Interviewer: The target is a family 16 glycosyl hydrolase from Actinomycetes: MTIYDDLSSQGLRDDRWTFLEIPQPGADPWRYAEPHAVTEVDDGVLSITVETFTRSHSDVQILDNPKHLLVSVDSFDVTAGPRTFSVDMSAENLGATGEDYRDGFAAFNVLEMATGRVFDLAATSQQPYAIHERLFVPGMIPQEEAFTHMVHAPLSGLDFKPHQFHHYAISFDPGAGTVTWAVDDTVVYSTGSATMPSTVQIGFGMFTLHPIRDGRSTSLRGQGLRGRWRNFVVD

The starting nanobody, numbered sequentially along its chain, is: EVQLVESGGGLVQPGRSLTLSCAASGSTIGFVGTGWYRQAPGKQRELVAAIFVEIIYYADSVKGRFTISRDNAKNSIYLQMNSLRPEDTALYYCARPGTSTDDQAYWGQGTQVTVSS

Predicted complex (target, then binder):
């Protein structure tokens, strides 16, 4: 068990984390960062508040939904034996109930950037979700190989308390060929060998997910989110 | 601590080639968005090339002439500069983002490229 970041420093560490950026023609790279997000690190807890999602690409959101996404600077091998990545996380929807996850969710991510394979645990004010995806990346990952499976975590066996910290873990077993998502030690989803990554980063942040229509996100609806994280662990 | 160190600059004739290196220490470089920037005397610094995971960007002024690449084993990125022109004369920096919404977190000291007869 290795603590990746116990959040004991003042502020979020630049030698552990970085915003995800995507290059774009004729302009500086697009940074997945809400410009008005308030970030606080206090007593081992990272808190990020976005009162209202606003991030647009120029004056039009033509590439992706608003999000605030940081990824680990370091990478981790998952082929040499079982590994578990975990964090404590809480979420609070602002100006929305959290019944529709598309309005905003906090997440913990395990990402294989080179192949677009992503494994997430997410939370709203109302419930957690397991997410398994292969991202569409033009020129690298074809659309027909892309998918997003959003799994509503079953309520039986979970004592989910809105706005409270819960424990989120994503485990990789290369020998068994399985990936397992757990909330408070309860398995909420698992998948098989065709999805196994090799080298991953961990990430976290806040996301919206309403449809893209006419090249624009439809997620800017006056709502926001507060996310909190503590104890990023690589086991 | 994270450090970025550029090397490979020099004085060359127009039409020649140079390879710049950016070596990182204190963290891995190959999984974060790292870019090459340049600044000519009296001008603002500009992005020249960047690599994000497997996505590569080039400024229009260098496209087809410059190539960015990554060697994870050496924790380094490179800029291969072919068909150099006098207007490519600049101090070249590598840089990567951090946790600030506004600017890059780490910059190297730079390596000078001078293209003249």
């Amino acid at each position: 068990m290795t603590i990746y970041d116990d959040l004991s420093s003042q502020g979020l560490r630049d030698d552990r984390w970085t915003f995800l950026e995507i290059p774009q023609p004729g302009a500086d790279p697009w940074r997945y960062a809400e410009p008005h997000a308030v970030t606080e690190v206090d007593d081992g807890v990272l808190s990020i508040t976005v009162e209202t999602f606003t991030r647009s690409h120029s004056d039009v959101q033509i590439l992706d939904n608003p999000k605030h996404l940081l990824v680990s600077v370091d990478s981790f091998d998952v082929t040499a034996g079982p590994r578990t990545f975990s964090v404590d996380m809480s979420a609070e929807n602002l100006g929305a109930t959290g019944e529709d996850y598309r309005d905003g969710f906090a997440a913990f991510n395990v990402l294989e950037m080179a192949t677009g394979r992503v494994f997430d645990l997410a939370a709203t004010s109302q419930q957690p979700y397991a997410i398994h995806e292969r991202l569409f990346v033009p020129g690298m990952i074809p659309q027909e190989e892309a998918f997003t499976h959003m799994v509503h975590a079953p309520l039986s066996g979970l004592d989910f308390k809105p706005h409270q910290f819960h424990h989120y873990a994503i485990s990789f077993d290369p020998g068994a060929g399985t990936v397992t998502w757990a909330v408070d030690d309860t398995v909420v989803y698992s998948t098989g060998s065709a999805t196994m990554p090799s080298t991953v980063q961990i990430g976290f942040g806040m996301f919206t997910l309403h449809p893209i229509r006419d090249g624009r996100s439809t997620s800017l609806r006056g709502q926001g989110l507060r996310g909190r994280w503590r104890n990023f662990v690589v086991d | 601590e994270v450090q970025l160190v550029e090397s490979g600059g020099g004085l060359v004739q127009p039409g020649r080639s140079l390879t710049l290196s950016c070596a990182a220490s204190g963290s891995t470089i190959g999984f974060v968005g790292t870019g090459w920037y340049r600044q000519a005397p009296g001008k603002q610094r500009e992005l020249v090339a960047a690599i994000f995971v497997e996505i590569i960007y080039y400024a229009d002024s260098v496209k087809g002439r410059f190539t960015i690449s990554r060697d994870n084993a050496k924790n380094s990125i490179y800029l291969q500069m072919n068909s150099l022109r006098p207007e490519d004369t600049a101090l070249y920096y590598c840089a990567r983002p951090g946790t600030s919404t506004d600017d890059q977190a780490y910059w190297g000291q730079g390596t000078q490229v001078t293209v003249s007869s």

Designer: All structures and binding effects here are computed predictions, not experimental measurements.

Interviewer: The first trial changes serine 100 to lysine and aspartate 103 to asparagine, both in the binder's CDR3. What happens?

Designer: Predicted affinity decreases sharply. In the starting design, the backbone of Ser100 hydrogen-bonds to target Arg31, which Asp103 just grazes. The variant has no reliable placement on the target. Adding a positive charge and removing a negative one beside an arginine may be unfavorable, though neither mutation is tested alone.

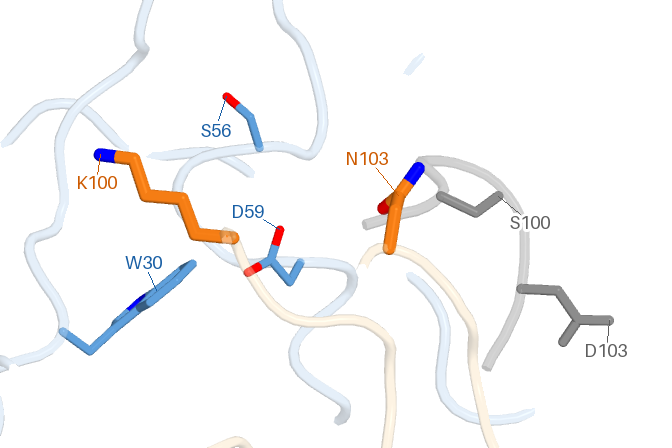
Serine 100 to lysine and aspartate 103 to asparagine, with old side chains gray, new ones orange, and target Trp30, Ser56 and Asp59 blue. Here and below, any dashes link polar atoms that lie close in one sampled model; a bond that most other predictions lack is treated as absent in the text.

Interviewer: What about phenylalanine 52 to arginine with glutamate 54 to tyrosine, in CDR2?

Designer: There is a large decrease in predicted affinity, so the starting design remains the running best. Phe52 lies against target Glu21, Pro23 and Pro29, and Glu54 against target Ala114 and Met140. With both replaced, the binding arrangement becomes uncertain. A charged arginine may be a poor substitute for a ring resting on prolines, but the tyrosine could also contribute.

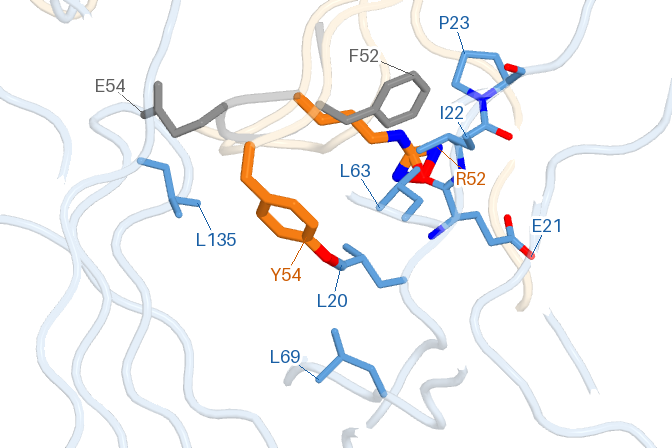
Phenylalanine 52 to arginine and glutamate 54 to tyrosine, with target residues including Leu20, Glu21, Ile22 and Pro23.

Interviewer: How does glutamine 104 to tyrosine fare, in CDR3?

Designer: Predicted affinity increases, and this becomes the running best. The glutamine only brushes target Glu21 and Arg31, whereas the tyrosine both rests against Glu21 and hydrogen-bonds to it. Tyrosine probably suits this spot because it combines a broad, rigid surface with a hydroxyl that can donate to a carboxylate.

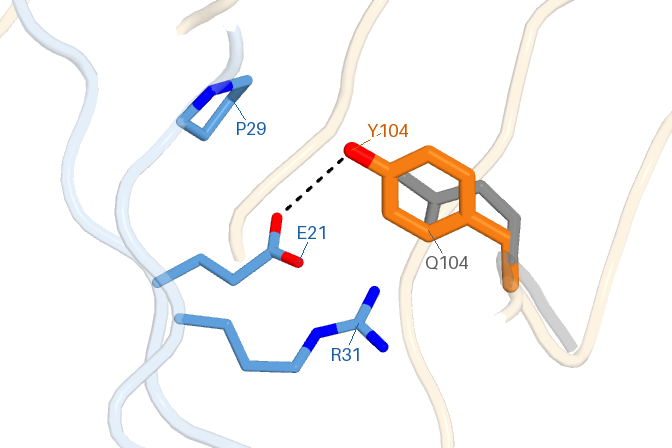
Glutamine 104 to tyrosine, with target Glu21, Pro29 and Arg31.

Interviewer: And arginine 96 to tyrosine with serine 100 to alanine, in the same loop?

Designer: That pair decreases predicted affinity steeply. In the running best, Arg96 hydrogen-bonds to the backbone of target Asp14, while the variant yields no trustworthy complex. Ser100 bonds to target Arg31 through its own backbone, which alanine also has, so suspicion leans toward the loss of the arginine.

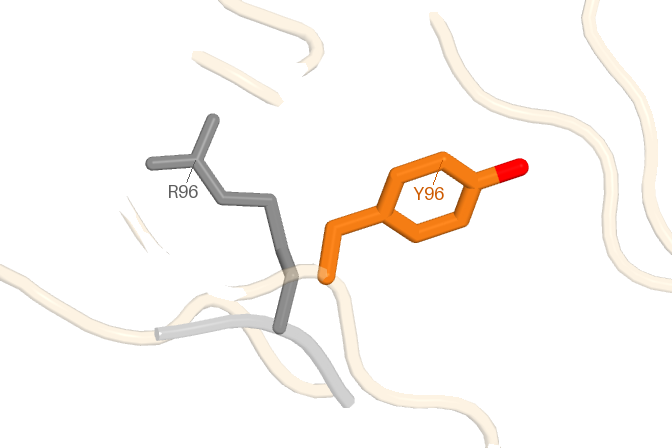
A close-up of arginine 96 to tyrosine.

Interviewer: What does arginine 96 to threonine do on its own?

Designer: Predicted affinity again decreases greatly, and the nanobody cannot be placed with any certainty. This time the effect belongs to position 96. Threonine is probably too short to reach the backbone of target Asp14, and it lacks a positive charge to complement that acidic loop.

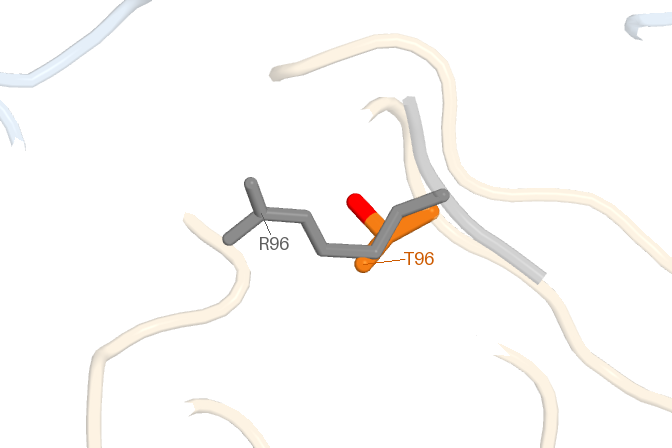
A close-up of arginine 96 to threonine.

Interviewer: The next trial combines phenylalanine 31 to asparagine in CDR1 with aspartate 103 to glycine in CDR3. What is the result?

Designer: A large increase in predicted affinity, and both mutations join Tyr104 in the running best. Binder Phe31 sits against target Ser75, Thr199 and Gln201, with a backbone hydrogen bond to Gln201. The asparagine instead touches target Met113. Position 103 bonds through its backbone to target Arg31 both before and after.

These contacts do not explain so large a gain. A smaller polar residue may suit the polar patch, or glycine may let CDR3 bend more comfortably, but the credit cannot be divided.

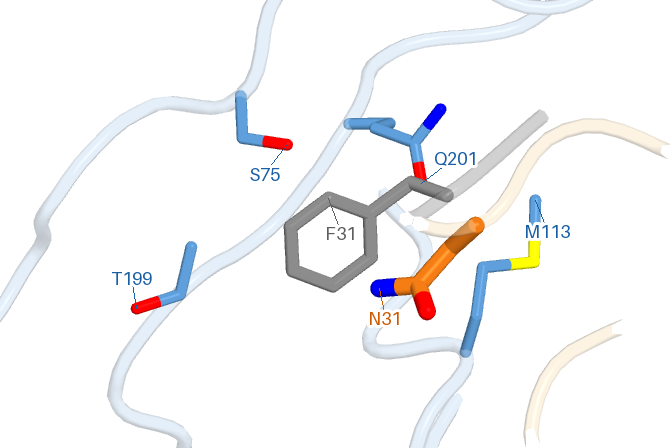
Phenylalanine 31 to asparagine, with target Ser75, Met113, Thr199 and Gln201.

Interviewer: What follows from glycine 103 to serine plus tyrosine 104 to arginine?

Designer: Predicted affinity decreases, so neither is kept. Ser103 preserves the backbone bond to target Arg31, but the tyrosine's hold on target Glu21 disappears, and Arg104 brings its positive charge close to Arg31. Repulsion is a plausible cause. Contacts also shift elsewhere, with binder Phe52 leaving target Pro23 and binder Ala105 leaving target Asp14.

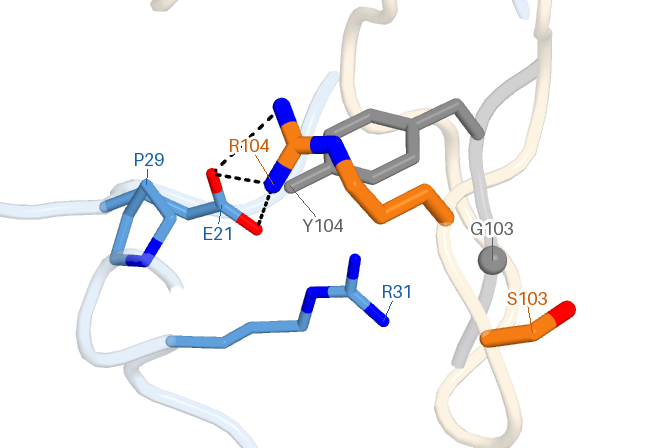
Glycine 103 to serine and tyrosine 104 to arginine, with target Glu21, Pro29 and Arg31.

Interviewer: And the opposite charge, tyrosine 104 to aspartate?

Designer: Here the decrease in predicted affinity is severe, and no dependable binding geometry emerges. Aspartate gives up the ring that lies on target Glu21 and would put a carboxylate near that acidic residue, likely trading a hydrogen bond for repulsion.

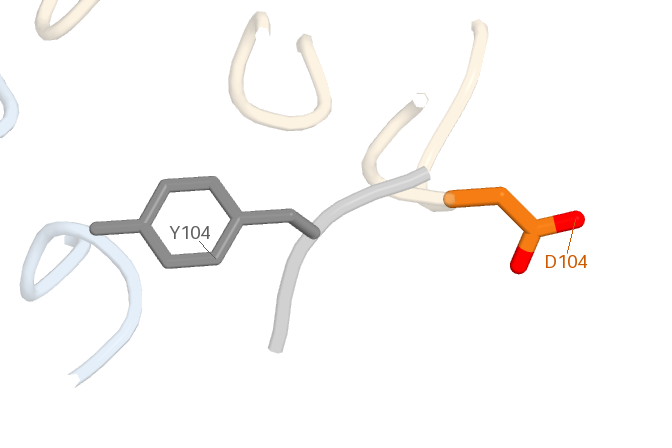
A close-up of tyrosine 104 to aspartate.

Interviewer: How about tyrosine 104 to glutamate, which reaches farther?

Designer: It too decreases predicted affinity heavily, leaving the complex unresolved. Extra length does not rescue an acid here. With target Glu21 and Arg31 both nearby, a side chain of either charge may meet a like charge, which neutral tyrosine avoids.

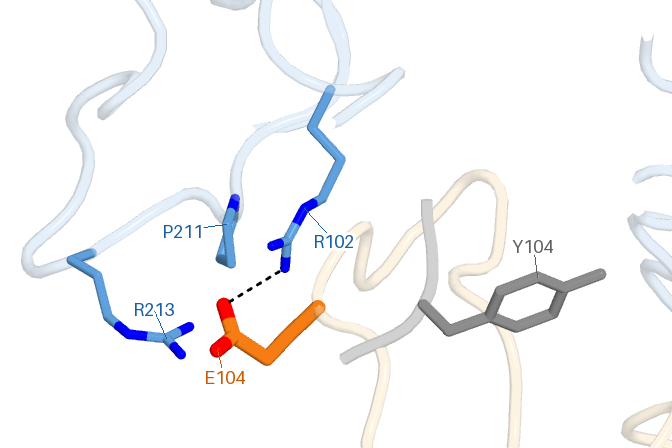
Tyrosine 104 to glutamate, with target Arg102, Pro211 and Arg213.

Interviewer: What happens with arginine 96 to tyrosine and tyrosine 104 to serine together?

Designer: Predicted affinity decreases by a wide margin. The pair removes the side chains that bond to target Asp14 and Glu21, and the modelled arrangement is too doubtful to show what replaces them. That agrees with the single mutations at these positions, without showing which loss matters more.

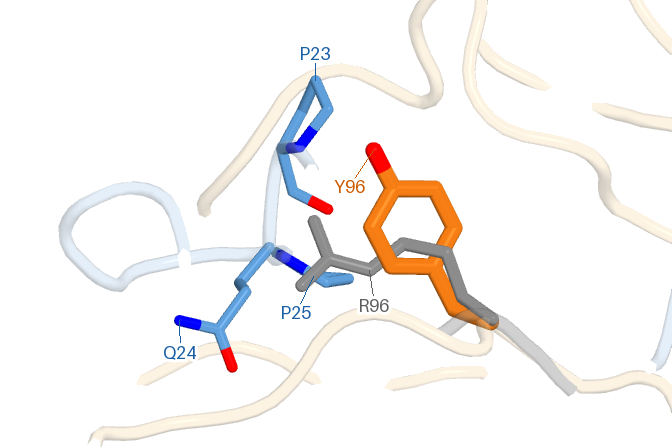
Arginine 96 to tyrosine, with target Pro23, Gln24 and Pro25.

Interviewer: Still in CDR3, what about arginine 96 to lysine with glycine 98 to valine?

Designer: The result is a steep decrease in predicted affinity, with no convincing fit to the target. Lysine keeps the charge but lacks arginine's reach and branched hydrogen-bonding group. Gly98 pairs backbone to backbone with Phe19 in a target strand, a close approach that valine could obstruct. Either mutation might be responsible.

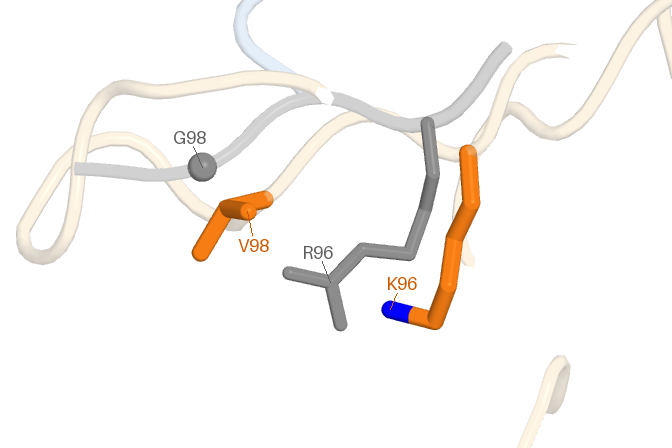
A close-up of arginine 96 to lysine and glycine 98 to valine.

Interviewer: Back in CDR1, how does asparagine 31 to threonine compare?

Designer: Predicted affinity decreases strongly, so asparagine stays. The threonine hydrogen-bonds to target Gln201 in place of the asparagine's contact with target Met113, while binder Tyr104 stops resting against target Glu21. Threonine branches close to the backbone and might shift how the nanobody sits. A new hydrogen bond evidently does not guarantee a gain.

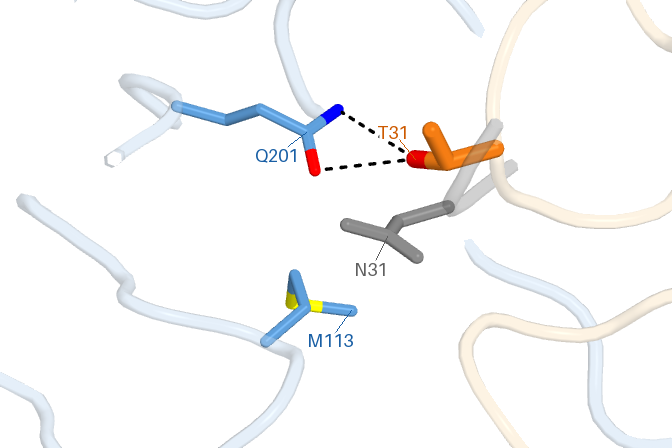
Asparagine 31 to threonine, with target Met113 and Gln201.

Interviewer: And alanine 105 to histidine, in CDR3?

Designer: That mutation decreases predicted affinity and is not carried forward. Alanine nestles against target Asp14, whereas histidine hydrogen-bonds to target Glu21. Binder Thr101 and Gly103 lose their backbone bonds to target Arg31, although Tyr104 gains one, and Thr101 also leaves target Ala33. The larger side chain seems to rearrange the loop at a net cost.

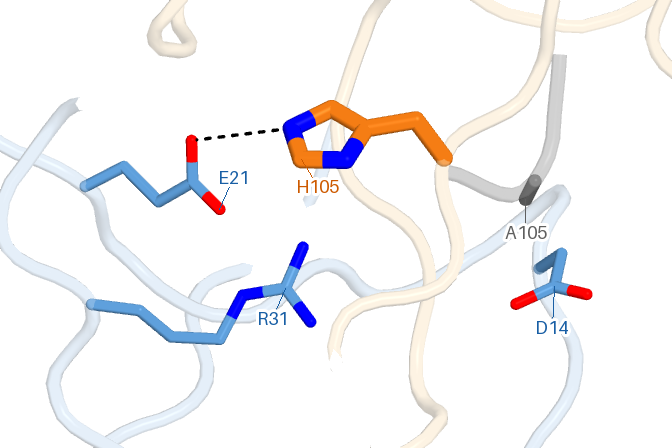
Alanine 105 to histidine, with target Asp14, Glu21 and Arg31.

Interviewer: In CDR2, what comes of phenylalanine 52 to tyrosine with tyrosine 57 to alanine?

Designer: Predicted affinity increases, making this the running best. Tyr52 touches the same target residues that Phe52 does at this stage: Leu20, Ile22, Pro23 and Met113. Tyr57 only skims the target loop, while Ala57 settles against its Pro23 and Gln24, and binder Tyr58 gains a hydrogen bond between its backbone and that of target Gly26. The smaller residue may let the chains approach more closely, although the trial isolates neither mutation.

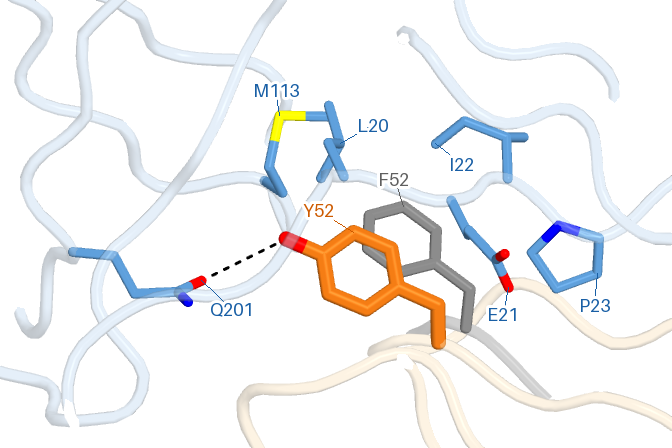
Phenylalanine 52 to tyrosine, with target residues including Leu20, Ile22, Pro23 and Met113.

Interviewer: What does asparagine 31 to serine do?

Designer: Predicted affinity is essentially unchanged, and the running best keeps asparagine. Binder Asn31 now hydrogen-bonds to the backbone of target Val73, lies against target Gln201 and bonds to it through its own backbone. Serine retains the Gln201 interactions and loses the Val73 bond, suggesting that bond is dispensable.

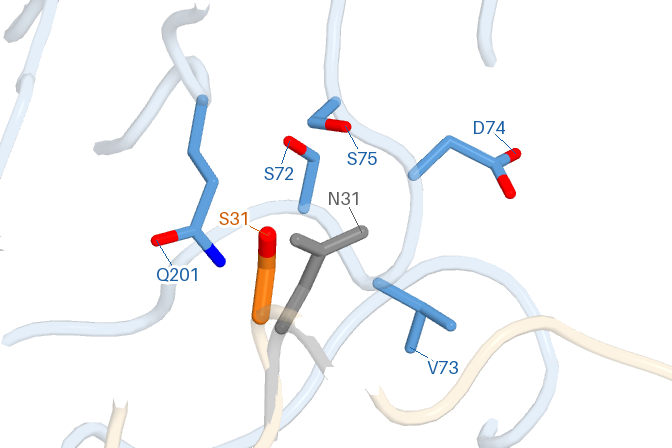
Asparagine 31 to serine, with target Ser72, Val73, Asp74, Ser75 and Gln201.

Interviewer: And tyrosine 52 to leucine?

Designer: Predicted affinity holds about level, so tyrosine stays. Leucine keeps contact with target Pro23 and Met113 but not Leu20 or Ile22. Covering the proline and methionine with a hydrophobic group appears sufficient, even without a ring.

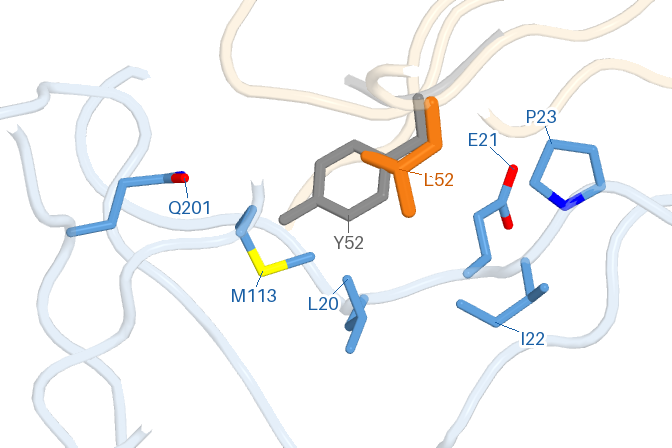
Tyrosine 52 to leucine, with target residues including Leu20, Ile22, Pro23 and Met113.

Interviewer: Which design ranks highest overall?

Designer: The one carrying phenylalanine 31 to asparagine, phenylalanine 52 to tyrosine, tyrosine 57 to alanine, aspartate 103 to glycine and glutamine 104 to tyrosine. Its predicted affinity is far above the starting design's, and its interface is modelled with confidence.

Its sequence is: EVQLVESGGGLVQPGRSLTLSCAASGSTIGNVGTGWYRQAPGKQRELVAAIYVEIIAYADSVKGRFTISRDNAKNSIYLQMNSLRPEDTALYYCARPGTSTDGYAYWGQGTQVTVSS

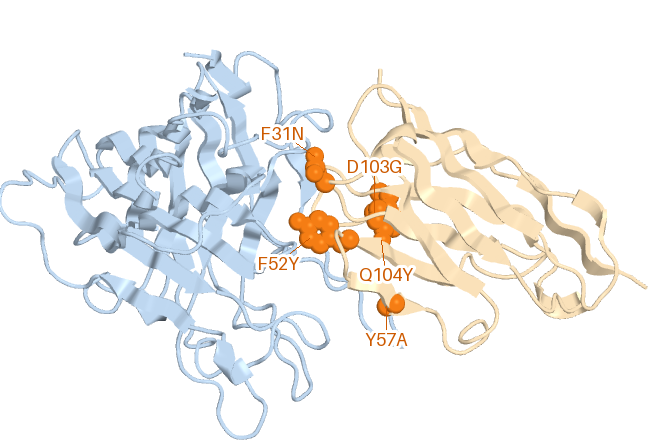
The whole final complex, with the target pale blue, the binder pale orange and side chains that differ from the start as orange spheres.

Interviewer: So what does this target want from a binder?

Designer: The predictions favor a CDR3 whose backbone hydrogen-bonds to target Thr18, Phe19 and Arg31, supported by Arg96 reaching the backbone of target Asp14 and by neutral, aromatic Tyr104 on target Glu21. They favor alanine over histidine at binder position 105. The best design also has glycines at 98 and 103 and alanine at 57, though the evidence for those small residues comes only from paired mutations.

At binder position 31 they favor asparagine or serine, small polar residues beside target Gln201. At 52, either tyrosine or leucine supplies a hydrophobic surface for target Pro23 and Met113. They argue against replacing Arg96, putting a charge at 104 or threonine at 31, and gaining a hydrogen bond at the expense of CDR3's existing contacts.